Substitutions at the interface of a nanobody and a Slackia protein

The target was the predicted DNA-binding protein with a PD1-like DNA-binding motif from Slackia heliotrinireducens.

Target sequence: MQYRREGDRILIRVDKDEEIVQTILDVCRKEAVRGGVFVGIGGCDWANVGSYVPEKGTFKDHEVAGVLEMVSLNGNVTEEDGELAVHAHVAFSSFEGDACTTVAGHLLSAHVCFTAEILLTVTGPIGKVLDPRAGIMVWDL

Starting nanobody, numbered sequentially along the chain: QVQLVETGGGLVQPGGSLRLSCTASGFTFSDKGMTWYRQAPGKQRELVAVIFSDSGSTNYTDSVRGRFTISRDNTKNMVYLQMNSLKPEDTAVYYCNVAGKNSWGQGTQVTVSS

A model of the two together, with the target as the first chain:
């Protein structure tokens, strides 16, 4: 991977055989980032995507594989109990014969087969707090 | 707290085999996909193999496909990497990880040298 920081903006290139989520975390550790948001595009060949399972109240992972156009990557970096965490949503498109299919969800990991290009906008630290109305962890603003 | 302990590394000749093991704790192991990474000196960490929790399916980076096999034992909270037909370019520190977590063990060194 290569990255360049320009003030509060960090340009990140994820290279072939690297993993997107861990690359974002690695840059955040190197640059002492404790809060931020990111967007990106890229090309992957397999990914671990999470889908929410209401009956379990949690996410279950599943495979997405093929020549995957990562048409959307959006997410944030937060600090939870002193540890950095990435929360990312992704959309992949691919062709199956003549049909174009799209799979979207929580990105847990993605294996880059060409490149991924990410802009990280650095903020001050972003913590999390339980919202009892929604029953989920939300930004502590 | 997620804890990961890698074992089974060592020195092996080209064409040899090793079996890596990873013991995991601090999360519900059977609900999570598990991943092996490696890092060669002076290089970025690369993703090697994954075993998914939903179907138990597996995937591999191209350079190890057909030579390495990832597997898991949910009763022991263990993930394995069977490495066959080892090459000098497989020389690295190997790490296991749970997908989406920022927790790493110390890794285990694999050295393939004649």
């Amino acid at each position: 991977m290569q990255y360049r920081r320009e003030g509060d903006r960090i340009l990140i290139r994820v290279d072939k055989d690297e993993e997107i989520v861990q690359t974002i975390l690695d840059v955040c550790r190197k640059e002492a980032v404790r809060g931020g948001v990111f967007v990106g595009i890229g090309g992957c060949d397999w990914a671990n995507v999470g889908s929410y399972v209401p009956e379990k109240g949690t996410f279950k992972d599943h495979e997405v594989a093929g020549v995957l156009e990562m048409v959307s990557l959006n997410g944030n970096v937060t600090e939870e109990d002193g540890e950095l965490a990435v929360h990312a949503h992704v959309a992949f498109s691919s062709f199956e014969g003549d049909a174009c299919t799209t799979v979207a969800g929580h990105l847990l990991s993605a294996h880059v087969c060409f490149t991924a290009e990410i802009l990280l906008t650095v903020t001050g630290p972003i913590g999390k707090v339980l919202d009892p109305r929604a029953g989920i962890m939300v930004w502590d603003l | 707290q997620v804890q990961l302990v890698e074992t089974g590394g060592g020195l092996v000749q080209p064409g040899g085999s090793l079996r890596l093991s990873c013991t995991a704790s601090g999360f519900t192991f059977s609900d999570k996909g598990m991943t092996w990474y490696r890092q060669a000196p002076g290089k970025q960490r690369e993703l090697v193999a994954v075993i998914f929790s939903d179907s138990g399916s597996t995937n591999y980076t191209d350079s190890v496909r057909g030579r390495f096999t990832i597997s898991r034992d949910n009763t022991k909270n263990m993930v394995y990497l069977q490495m066959n037909s080892l090459k000098p370019e497989d020389t690295a520190v190997y790490y296991c990880n749970v997908a989406g977590k920022n927790s790493w063990g110390q890794g285990t060194q694999v050295t393939v040298s004649s």

All structures and effects came from computed predictions, not from measurement.

The first design combined G33→K, F52→H and D54→W, and was predicted to be a large setback. In the starting binder, G33 of CDR1 hydrogen-bonded through its backbone to target D61. In CDR2, F52 lay against target A47, N48, H62 and E63, and D54 against target K60 and D61. The variant could not be placed reliably, so crowding by lysine or tryptophan was only a possible cause.

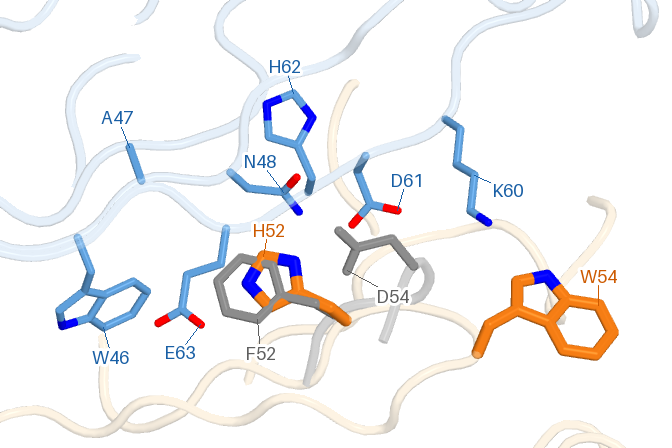
F52→H and D54→W, overlaid on the earlier pose near target N48 and K60 to E63, with old side chains gray, new ones orange and target residues blue. Here and below, any dashes link polar atoms that lie close in one sampled model; the discussion ignores those that don't recur across predictions.

The D54→Q, G100→M variant was expected to bind more weakly than the incumbent, still the starting design. Binder G100, in CDR3, had shared a backbone hydrogen bond with target L108. Methionine may have disturbed it, but no dependable pose emerged to show what either substitution did.

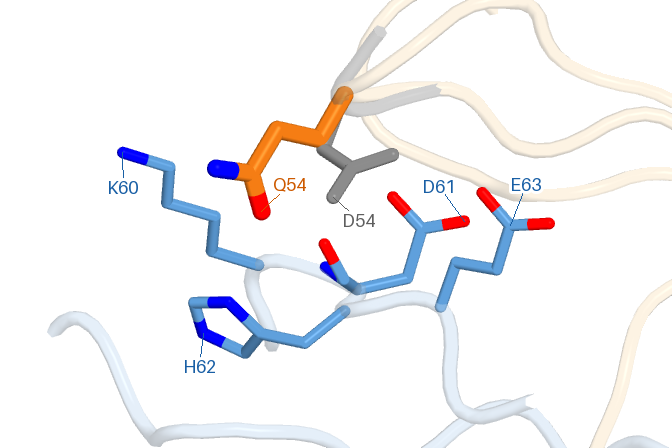
D54→Q beside target K60, D61, H62 and E63.

With G33→P and S57→R in place, the binder was predicted to underperform the incumbent. Binder S57 had hydrogen-bonded to target E63. Proline lacks a backbone NH to offer target D61, a plausible cost, although the new pose was too uncertain to interpret.

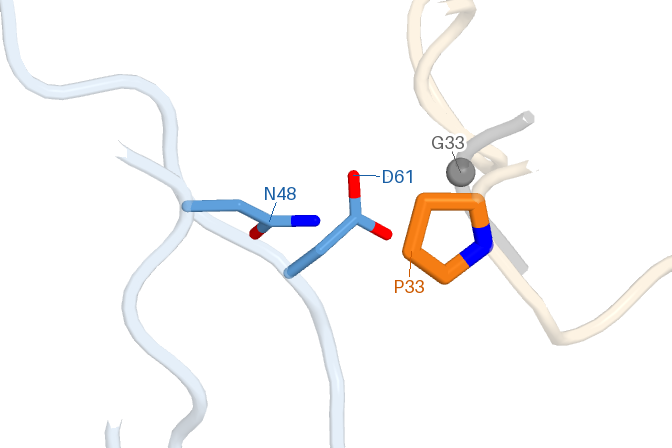
G33→P beside target N48 and D61.

According to the prediction, A99→D made the binder far better at holding the target. This CDR3 alanine had only grazed target N48, L108 and S109, whereas aspartate hydrogen-bonded to N48 and S109 and rested against L108. Its carboxylate probably suited the amide and hydroxyl donors there. Binder D31 also gained a salt bridge to target K56, and binder K32 a hydrogen bond to target T58. This design became the incumbent.

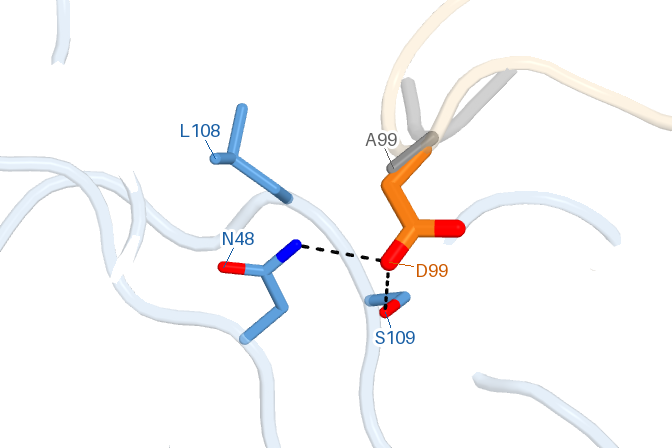
A99→D beside target N48, L108 and S109.

Pairing S57→T with D99→N was likely a setback. Binder T57 kept the hydrogen bond to target E63, while N99 bonded to target N48 but no longer to S109. Exchanging an acceptor oxygen for an NH2 group may have been the cost.

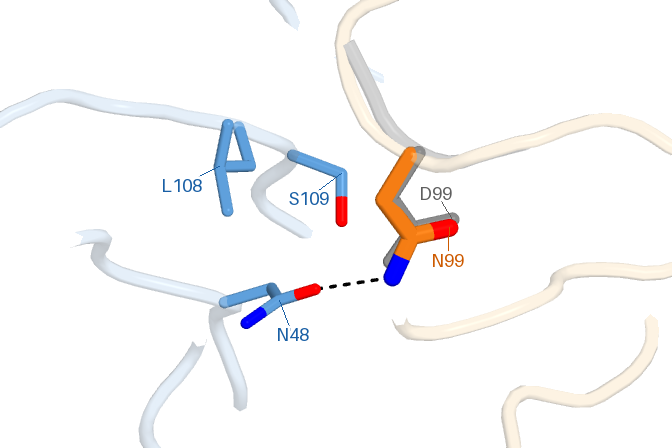
D99→N beside target N48, L108 and S109.

The S55→T, N97→D, S103→D variant was expected to bind much more weakly than the incumbent. Binder T55 only brushed target E63, position 97 stayed at the fringe of target Q22, and position 103 had no steady partner before or after. These contacts explained little, though binder G100 lost its backbone bond to target L108.

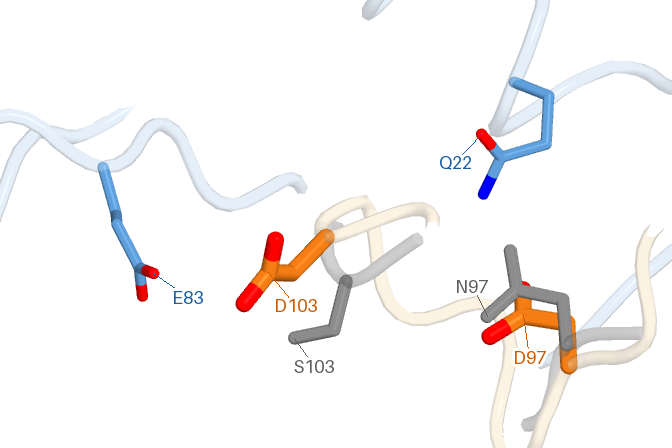
N97→D and S103→D with target Q22 and E83.

Carrying D54→E and D99→Y, the binder fell far below the incumbent in the prediction. Binder D54 had contacted target D61 and H62, and D99 had bridged target N48 and S109. Tyrosine may have been too bulky for that role, but the variant found no trustworthy placement.

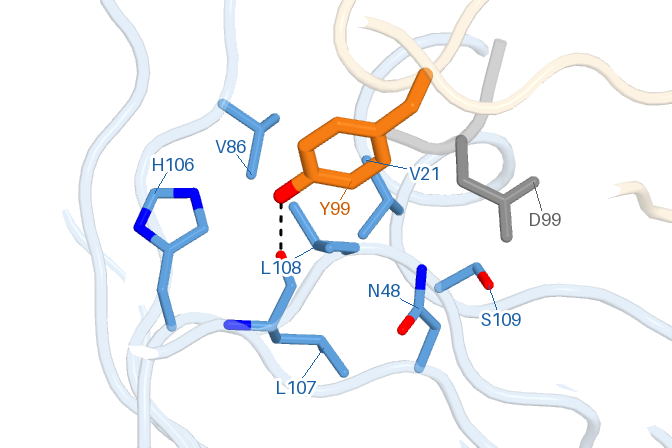
D99→Y near target N48, L108 and S109.

By the prediction, G33→A, G100→Q and N102→A together gave a far better hold on the target. Binder A33 kept the backbone bond to target D61. Q100 traded glycine's bond to target L108 for hydrogen bonds to the backbone of target V86 and L107, while leaning on L108. Binder N102 had bonded to target R29 and L84; the smaller alanine nestled against target L25, E83 and L84 and reached R29 through its backbone. The salt bridge from binder D31 disappeared. No substitution could be credited alone, and all three passed into the new incumbent.

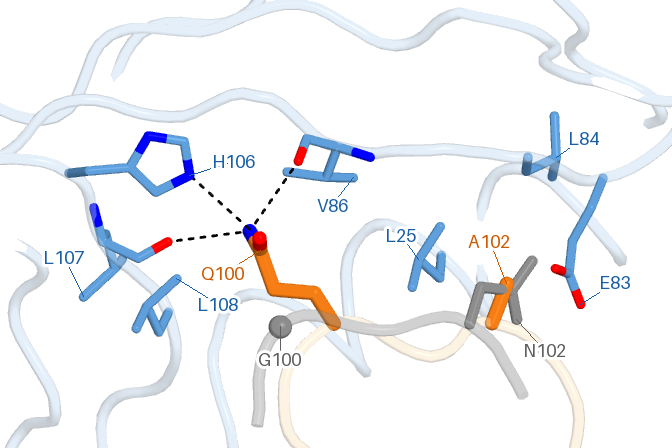
N102→A and G100→Q near target L25, E83, L84, V86 and L107.

Making A33→T along with the reversion Q100→G was likely an improvement. Threonine, which brings a small hydroxyl side chain, hydrogen-bonded to target D61, where alanine had used its backbone. Glycine gave up glutamine's bonds and only skimmed the target, but binder T61 gained a hydrogen bond to target H111, and binder N97 one to target Q22. Glutamine thus seemed dispensable. The incumbent now carried T33, D99 and A102.

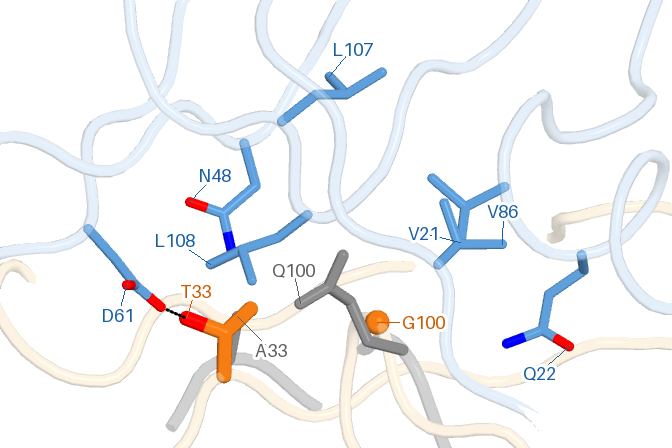
Q100→G and A33→T with target Q22, D61, V86, L107 and L108.

The D54→N, D99→F variant was expected to show much weaker binding than the incumbent. Binder D54 was by now marginal to the interface, so suspicion fell on phenylalanine, whose ring cannot replace the bonds to target N48 and S109. There was no reliable pose to check this against.

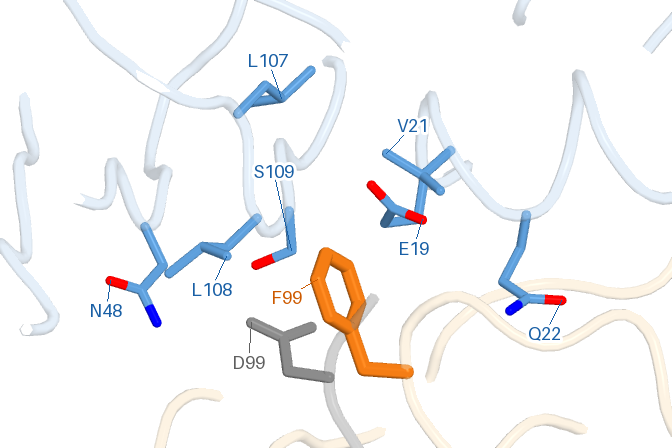
D99→F near target N48, L108 and S109.

With N59→L, A102→V and S103→M in place, the binder was predicted to trail the incumbent badly. Binder L59 still lay on target W46 but lost asparagine's hydrogen bond to target E63. V102 kept only its contact with target L25, and M103 lost serine's bond to target E83. The bond from binder T61 to target H111 also went. Added hydrophobic bulk apparently did not repay the lost polar contacts.

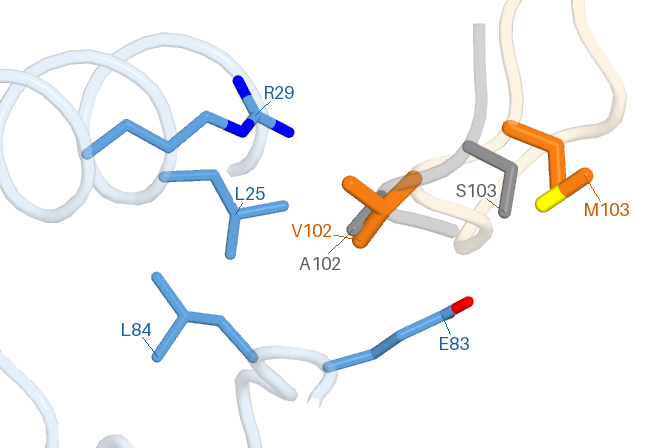
A102→V and S103→M near target L25, R29, E83 and L84.

According to the prediction, S57→L, N59→L and N97→Q made the binder worse at holding the target. Both leucines stayed in contact but could not donate the former hydrogen bonds to target E63, and the longer Q97 no longer bonded to target Q22. Binder S55 picked up a bond to E63, seemingly too little compensation.

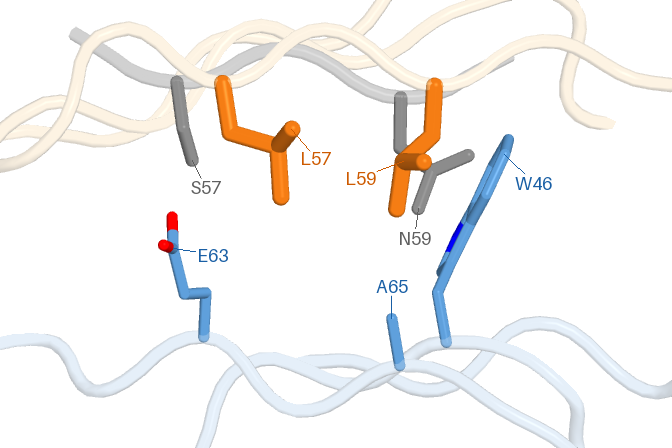
N59→L and S57→L near target W46, E63 and A65.

Combining D99→E with A102→N was likely a step backward. Glutamate kept the bonds to target N48 and S109, but its longer side chain brought negative charge near target D61, which lost its bond to binder T33. Binder N102 touched target L25 without alanine's contacts to R29 and E83. Either the repulsion or these losses could have been responsible.

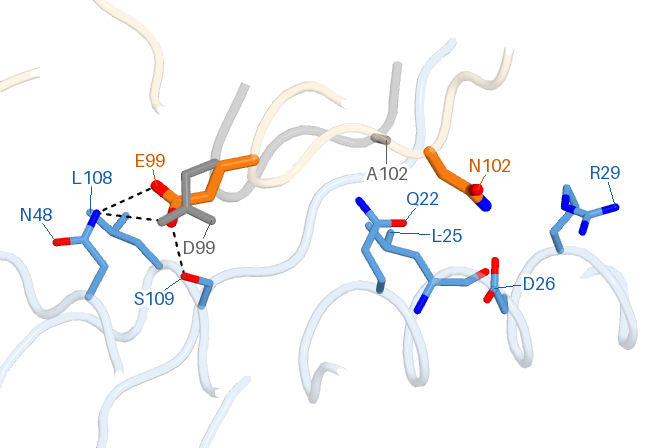
D99→E and A102→N with target L25, R29, N48 and S109.

The F52→L, D99→E, G100→N variant was expected to bind far more weakly than the incumbent. Binder L52 covered much the same patch as phenylalanine, and N100 added hydrogen bonds to target E19, Q22 and L108. However, E99 again sat near target D61, now without bonds to N48 and S109, and binder S57 and N97 lost their bonds too. The new contacts may have come at the expense of more useful ones.

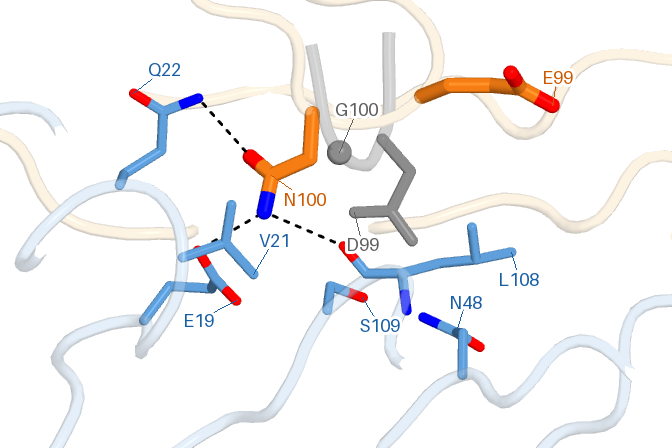
G100→N and D99→E near target E19, Q22, N48, L108 and S109.

With F52→M and D99→N, the binder was computed to underperform the incumbent by a wide margin. The design removed an aromatic ring and a carboxylate that had both contacted target N48. That double change may have mattered, but the predicted pose was too doubtful to say.

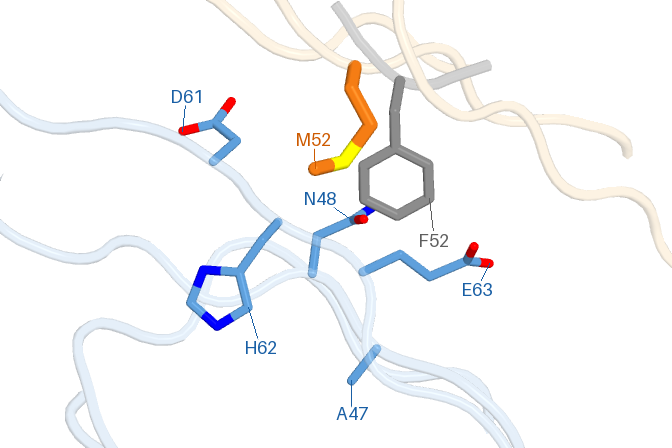
F52→M near target N48, H62 and E63.

In the prediction, D99→L alone left the binder far worse at holding the target. No credible pose was found. Leucine resembles aspartate in branching but lacks its charge and acceptor oxygens, which suggested that the site beside target N48 and S109 needed polar chemistry more than filling.

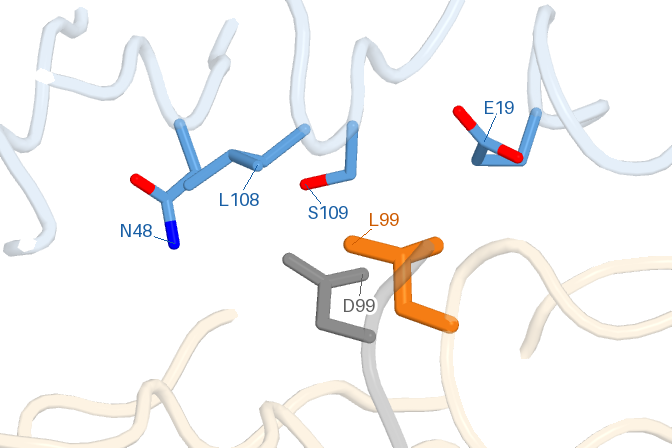
D99→L near target E19, N48, L108 and S109.

The best design overall was therefore the ninth, carrying G33→T, A99→D and N102→A. It was predicted to be far better than the start, with a confidently modelled interface.

Final sequence: QVQLVETGGGLVQPGGSLRLSCTASGFTFSDKTMTWYRQAPGKQRELVAVIFSDSGSTNYTDSVRGRFTISRDNTKNMVYLQMNSLKPEDTAVYYCNVDGKASWGQGTQVTVSS

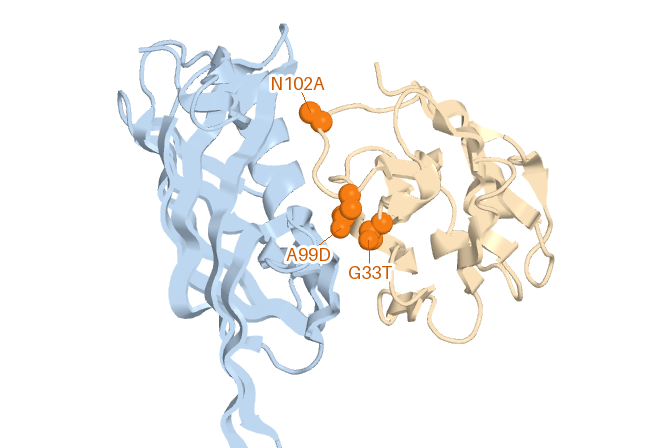
The final complex, with the target pale blue, the binder pale orange and side chains that differ from the start as orange spheres.

Above all, the predictions favored aspartate at binder position 99, a short, charged acceptor for target N48 and S109. Alanine and leucine were far worse in direct comparisons, and every design with asparagine, glutamate or an aromatic residue there also lost, though alongside other substitutions.

On the less direct evidence of combined substitutions, they favored threonine at binder 33 for target D61, alanine at 102 against target L25 and E83, and phenylalanine at 52 across target N48, H62 and E63, while glycine sufficed at 100. Small polar side chains suited binder 57 and 59 facing target E63, 97 facing target Q22, and 103 facing target E83. Binder Y37, L47, V50 and W104 supplied packing around target E19, Q22 and W46, but were never varied. The predictions argued against replacing the short hydrogen-bonding side chains with hydrophobic ones, and against extending negative charge toward target D61.